Substitutions in a nanobody against a DUF960 protein

The starting design was a 116-residue nanobody (VHH), modelled against a DUF960 domain-containing protein from Bacillota, possibly a single domain of it. Every structure and binding outcome here was computed, and nothing was measured.

Target sequence: MFNGKRYITRGIKENIRVDMQIYMWKLIDKLKRKENFQLDYLQVFKLEPKKIDGLTFQKIIHKQEVEPYSDTKIVSVSDIVSKKIFVISSTDEEGQEYSTMMLSNEY

Starting design: QLQLVESGGGLVQAGGSMRLSCAASGSISDYTMGWHRQAPGKQRELVAAIDSDGELYDDSVKGRFTISRDNTKNTVYLQMNSLKVEDTAVYYCARYDDEDLEGTYWGQGTQVTVSS

Here is the predicted structure of the unmutated complex.
């Protein structure tokens, strides 16, 4: 899973900073390399603001539901994003794997 | 300081092909490299990106554009096939920083014009 070409939807292109997109793909890449760990075809990201001592940071929650996994990153960015994102591993008509990052409302 | 220099743009008819190049003044092998474009009156948008783990594409260029790189020449390429008028834009090369979300370097851009 997650071994083919990668795509983003219009919703991602228009709403999610490219550096954030790349960061989320890297988080999936880390899971792919994790020994004795089963990837779900669906990866879920929740992007939320997080206030700490009066300052606002970017919270990124990465989850799987069938094989349980949850990890949270808090990072400093100039522009906070609040969105729910799905990354889905799929197979085309010819059996080639591909993956698509999308907003949850585009699913 | 890292410099990125795009080349290969120009005028092409719809349905045609064009190859863009981005020469970097330093090593690119450990970085995610990408192409963005900006059409008149629009914001800059991702077209494609590449790193050691794979290739990333905007859905609108799926099957038509291919990103590649030659690490020995510190050069990134964008092969554009089946060009459409809506692909008309200034195309920018970028190097992203995997650890600093706001550390992207940009080239000066190269114009691509697709005529009907």
């Amino acid at each position: 899973m997650f071994n083919g070409k990668r795509y983003i939807t219009r919703g991602i292109k228009e709403n999610i900073r490219v550096d954030m997109q790349i960061y989320m793909w890297k988080l999936i890449d880390k899971l792919k390399r994790k020994e004795n760990f089963q990837l779900d075809y669906l990866q879920v990201f929740k992007l939320e603001p997080k206030k700490i001592d009066g300052l606002t940071f970017q919270k990124i929650i990465h989850k799987q539901e069938v094989e349980p996994y949850s990890d949270t990153k808090i990072v400093s960015v100039s522009d906070i994003v609040s969105k729910k994102i799905f990354v889905i591993s799929s197979t085309d008509e010819e059996g080639q794997e591909y993956s698509t990052m999308m907003l949850s409302n585009e699913y | 300081q890292l410099q990125l220099v795009e080349s290969g743009g120009g005028l092409v008819q719809a349905g045609g092909s064009m190859r863009l190049s981005c020469a970097a003044s330093g090593s690119i092998s450990d970085y995610t490299m990408g192409w963005h474009r900006q059409a008149p009156g629009k914001q800059r948008e991702l077209v494609a990106a590449i790193d050691s783990d794979g290739e990333l594409y905007d859905d609108s260029v799926k099957g038509r554009f291919t990103i590649s790189r030659d690490n020995t020449k510190n050069t990134v390429y964008l092969q554009m096939n089946s060009l459409k008028v809506e692909d008309t834009a200034v195309y920018y090369c970028a190097r992203y920083d995997d650890e600093d979300l706001e550390g992207t370097y940009w080239g000066q851009g190269t114009q691509v014009t697709v005529s009907s």

Numbering ran sequentially along each chain, not by an antibody scheme. The binder's CDR2 lay along a target strand, with Glu55 and Tyr57 making backbone hydrogen bonds to the stretch from Arg6 to Ile8. Binder Thr32, His36, Leu46 and Tyr96 covered target Val18 and Ile22, while Leu101 in CDR3 sat in a largely hydrophobic patch nearby. Around these contacts, acidic binder side chains paired with target lysines and arginines. This served as the first working design.

Summary for p.Leu101Ile/p.Glu102Arg: a neutral change in predicted binding. In CDR3, Ile101 kept the leucine's contacts with target Asp19, Tyr23, Val75 and Val77 but lost Met20. Glu102 had formed a salt bridge with target Arg17 and hydrogen bonds with Ser78, whereas the arginine found no lasting partner. Neither substitution was kept.

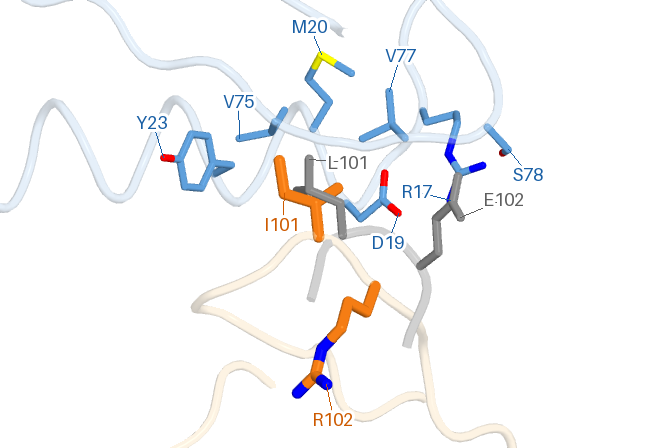
Substitutions p.Leu101Ile/p.Glu102Arg, with old side chains gray, new ones orange, and target residues including Arg17, Met20 and Tyr23 blue. Here and below, any dashes link polar atoms that lie close in one sampled model; the text counts only contacts that most of the models share.

Per the model, p.Tyr96Phe/p.Leu101Tyr probably impaired recognition of the target severely. It removed a hydroxyl from the CDR3 ring lying against target Val18 and Ile22, and put a bulky ring in the leucine's place. The mutant could not be placed reliably on the target, so there were no new contacts to interpret, and it was dropped.

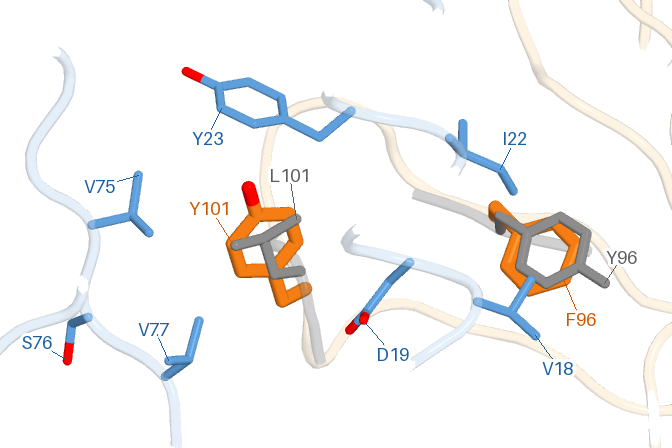
Substitutions p.Tyr96Phe/p.Leu101Tyr with target Val18, Ile22, Tyr23 and Val77.

Computed against the working design, p.Glu102Leu was flat for binding. The glutamate's links to target Arg17, Val77 and Ser78 disappeared, and the leucine made no consistent contact. Those interactions apparently contributed little net benefit here, as is common for polar pairs that compete with water. Glu102 stayed.

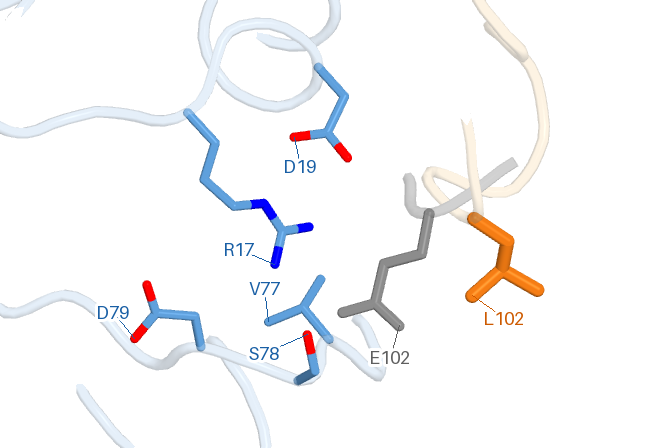
Substitution p.Glu102Leu with target Arg17, Val77 and Ser78.

Summary for p.Asp53Glu/p.Tyr57Arg: a large predicted setback. In CDR2, Glu53 kept the salt bridge to target Arg33 and exchanged Lys26 for Lys32. Arg57 preserved the backbone hydrogen bonds but brought a positive charge beside target Lys5, and both it and binder Leu56 lost their packing against target Tyr7. Repulsion and lost packing were plausible causes, though the substitutions were not separated. Both were discarded.

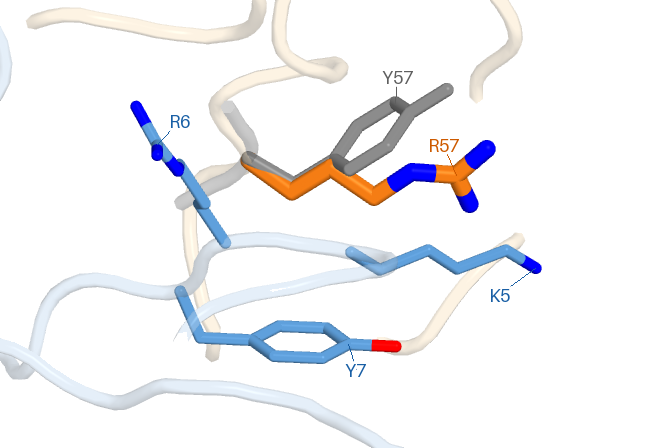
Substitution p.Tyr57Arg with target Lys5, Arg6 and Tyr7.

Per the model, p.Asp58Lys probably weakened recognition greatly. The CDR2 aspartate had formed a salt bridge with target Lys13, and with lysine there no dependable binding arrangement emerged. Turning an attractive pair into like charges was the likely reason. The mutant was set aside.

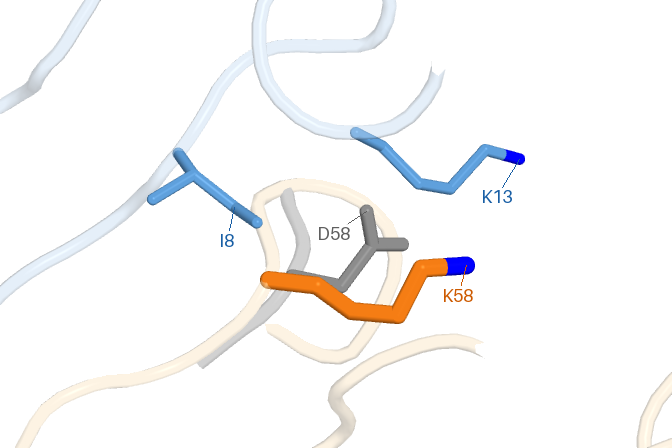
Substitution p.Asp58Lys with target Ile8 and Lys13.

For p.Asp58Met, the computed outcome against the working design was negative for binding. Methionine rested against target Ile8 but gave up Lys13, suggesting that the hydrophobic contact did not repay the lost salt bridge. It was not kept.

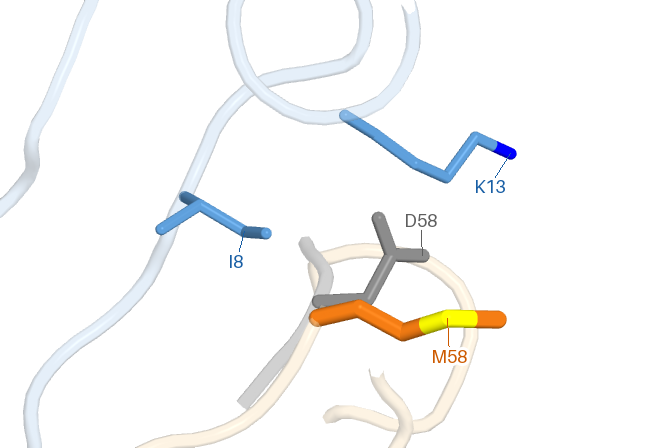
Substitution p.Asp58Met with target Ile8 and Lys13.

Summary for p.Glu55Gln: a predicted setback. Glutamine removed a negative charge from CDR2 while making the same backbone hydrogen bond with target Arg6. The contacts did not explain the decline, and Glu55 was retained.

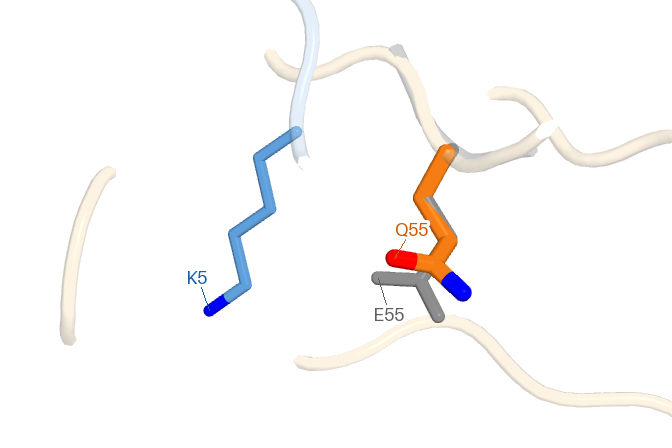
Substitution p.Glu55Gln with target Lys5.

Per the model, p.Asp58Phe probably impaired recognition of the target. The ring lay against target Ile8, Arg10 and Lys13, a broader footprint than the aspartate's, but could form no salt bridge. Charge again seemed to matter more than packing at this position, and Asp58 stayed.

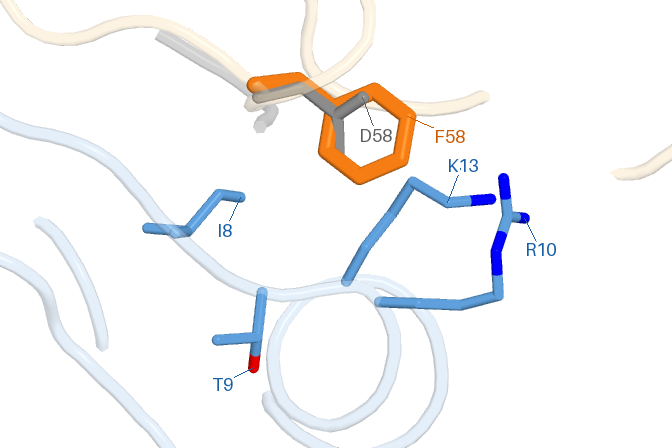
Substitution p.Asp58Phe with target Ile8, Arg10 and Lys13.

Computed against the working design, p.Leu56His was strongly negative for binding. The CDR2 leucine had nestled among target Arg6, Tyr7 and Trp25, while the mutant yielded no trustworthy complex. A flat, polar imidazole probably suited this partly aromatic surface poorly. It was rejected.

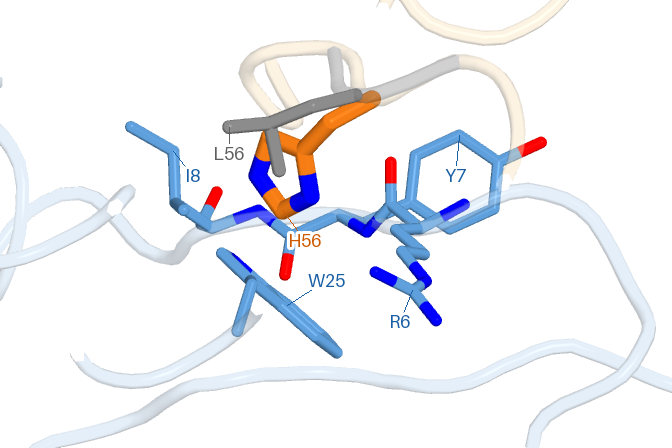
Substitution p.Leu56His laid onto the working design's pose, with target Arg6, Tyr7 and Trp25.

Summary for p.Asp100Arg/p.Leu101Ile: a predicted improvement. In CDR3, Asp100 had lacked a stable partner, and Arg100 only grazed target Tyr23. Ile101 met the same target residues as the leucine. Elsewhere, binder Asp51 and Asp53 gained salt bridges to target Arg6 and Lys32, respectively, and binder Tyr96 reached target Asp19. Binder Leu56 lost target Trp25, and binder Tyr57 lost its hydrogen bond to target Arg6 and its packing with Tyr7. The gain could not be assigned to either substitution alone. The pair became the working design.

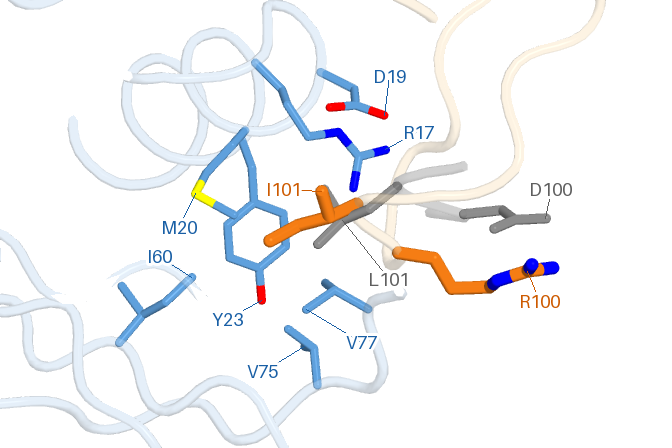
Substitutions p.Asp100Arg/p.Leu101Ile with target Met20, Tyr23, Val75 and Val77.

Per the model, p.Ser52Asp probably enhanced recognition of the target. Both serine and aspartate at this CDR2 position only brushed target Arg33, although binder Leu56 gained packing against target Ile8. Longer-range attraction to the arginine may have helped, but no new salt bridge appeared to confirm it. The substitution was carried forward.

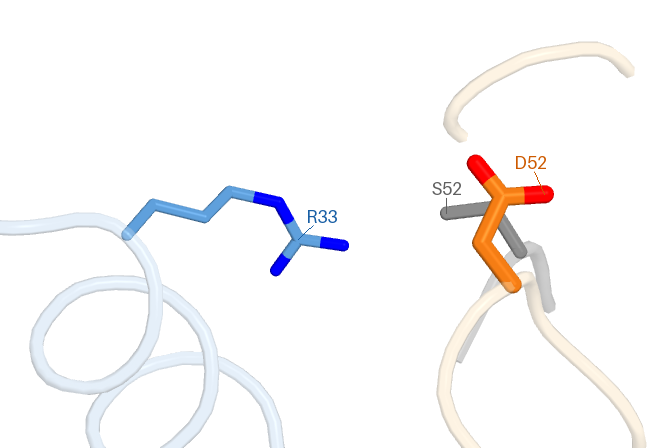
Substitution p.Ser52Asp with target Arg33.

For p.Asp51Ser, the computed outcome against the working design was positive for binding. Asp51 in CDR2 had paired with target Arg6 while sitting close to the negative charge of target Asp29. Serine made only marginal contact with either, and binder Asp53 gained a backbone hydrogen bond to target Arg6. Relief of repulsion may have outweighed the lost salt bridge. Ser51 joined the working design.

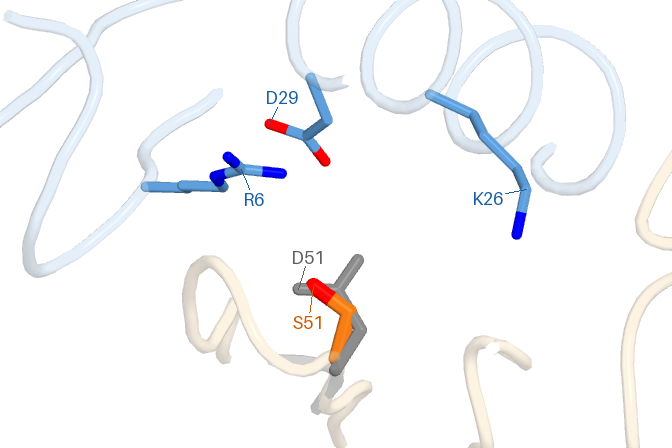
Substitution p.Asp51Ser with target Arg6, Lys26 and Asp29.

Summary for p.Ser51Tyr/p.Gly54Leu: a major setback in modelled binding. Tyr51 leaned on target Lys26, which also gained a salt bridge with binder Asp98. Leu54 skimmed target Phe2, Asn3, Arg6, Asp29 and Lys32, where glycine had lightly met Gly4 and Arg6. Between them, binder Asp53 lost its hydrogen bond to target Arg6 and its packing with Asp29. Added bulk or the loss of glycine's flexibility may have distorted CDR2. Neither substitution was kept.

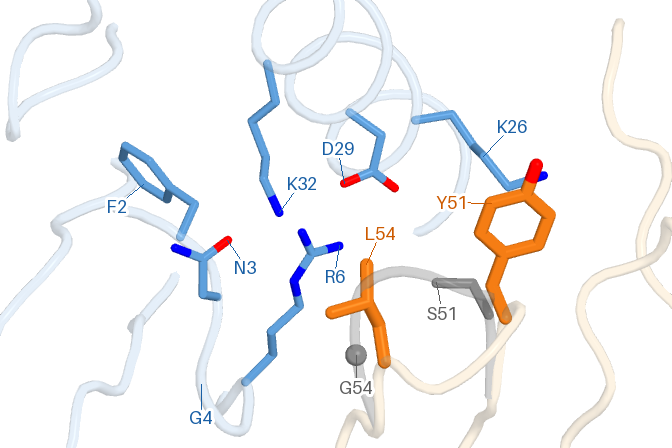
Substitutions p.Ser51Tyr/p.Gly54Leu with target Arg6, Lys26, Asp29 and Lys32.

Per the model, p.Ile101Thr probably impaired recognition sharply. Isoleucine had contacted target Asp19, Met20, Tyr23, Val75 and Val77; threonine retained only Val77 and added a backbone hydrogen bond to target Arg17. The binder shifted, regaining contacts with target Lys13 and Trp25 while its Asp53 lost links to target Arg6 and Lys32. The smaller, polar side chain apparently could not fill the hydrophobic patch. Ile101 stayed.

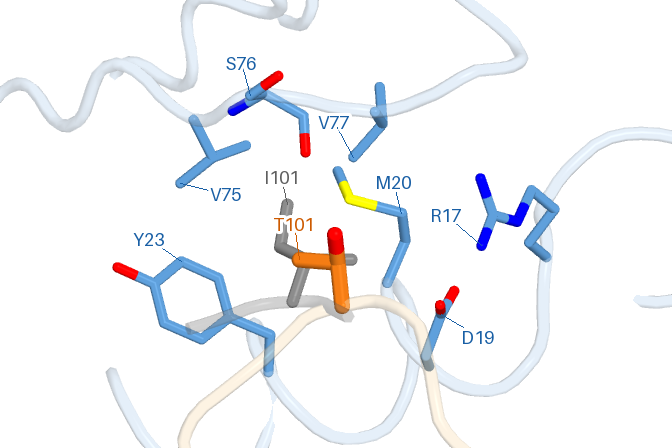
Substitution p.Ile101Thr with target Arg17, Met20, Tyr23 and Val77.

Computed against the working design, p.Asp53Glu/p.Glu55Val came out flat for binding. Glu53 kept the salt bridges to target Lys32 and Arg33 but lost the hydrogen bond to Arg6. Val55 preserved its own backbone bond to target Arg6 and added packing against Lys5, while binder Asp97 gained a backbone hydrogen bond to target Lys26. Gains and losses may have cancelled, and the working design was unchanged.

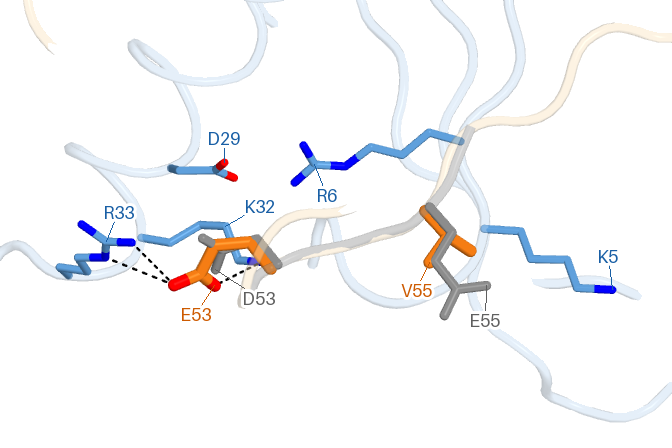
Substitutions p.Asp53Glu/p.Glu55Val with target Lys5, Arg6, Lys32 and Arg33.

Summary for p.Glu102Val: a setback in predicted binding. Valine replaced the bonds to target Arg17 and Ser78 with glancing contacts, and binder Asp53 lost its hydrogen bond to target Arg6. Because leucine had earlier shed the same glutamate bonds without penalty, their loss was an incomplete explanation. Valine's branching near the backbone, or the altered neighbouring residues, may have mattered. Glu102 was retained.

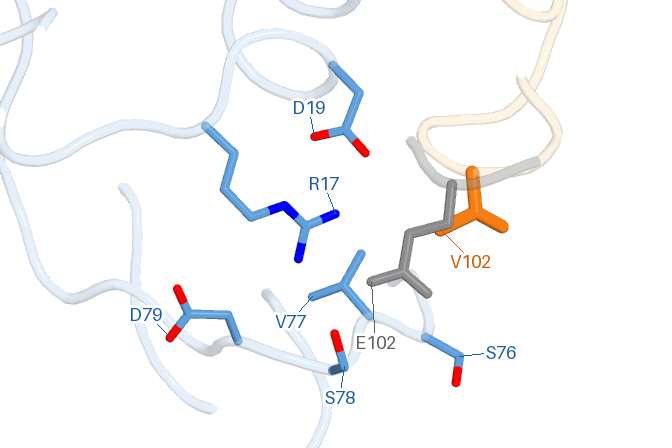
Substitution p.Glu102Val with target Arg17, Asp19, Val77 and Ser78.

Per the model, p.Ile101Tyr probably damaged recognition badly. Tyrosine still reached most of the patch but lost target Met20. As with threonine, the binder regained contacts with target Lys13 and Trp25, while its Asp53 lost target Arg6 and Lys32 and its Glu102 lost target Val77. The ring was probably too large or too polar to sit as isoleucine did, and it was discarded.

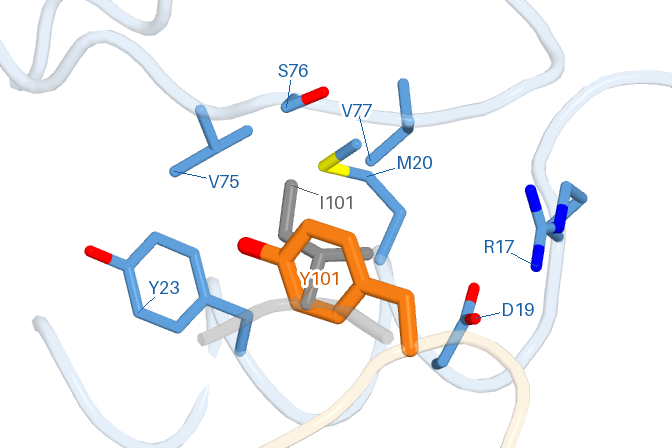
Substitution p.Ile101Tyr with target Met20, Tyr23, Val75 and Val77.

The best design overall carried p.Asp51Ser/p.Ser52Asp/p.Asp100Arg/p.Leu101Ile. It was predicted to bind far better than the starting design, with a confidently modelled interface.

Final design: QLQLVESGGGLVQAGGSMRLSCAASGSISDYTMGWHRQAPGKQRELVAAISDDGELYDDSVKGRFTISRDNTKNTVYLQMNSLKVEDTAVYYCARYDDERIEGTYWGQGTQVTVSS

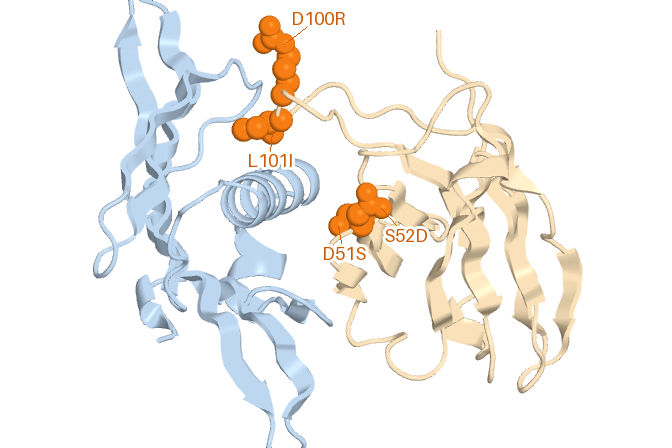
The final complex, with the target pale blue, the binder pale orange, and side chains that differ from the start as orange spheres.

Overall, the predictions favored a binder with aliphatic anchors and well-placed acids. Binder position 101 suited isoleucine or leucine against target Met20, Tyr23, Val75 and Val77, while binder Thr32, His36, Leu46 and Tyr96, none varied alone, covered target Val18 and Ile22. In CDR2, the preferred arrangement had Leu56 against target Arg6 and Tyr7, a backbone hydrogen bond from position 55 to target Arg6, Asp58 paired with target Lys13, and an acid at 53 facing target Lys32 and Arg33. Aspartate was favored at binder position 52, near target Arg33, but a small neutral serine at 51, near target Asp29. Binder Glu102 was more replaceable than its contacts suggested, at least in the starting design.

The predictions argued against threonine or tyrosine at binder position 101, histidine at 56, loss of the acid at 58, glutamine at 55 and valine at 102. On the evidence of paired substitutions only, they also discouraged arginine at 57 and bulky side chains at 51 and 54.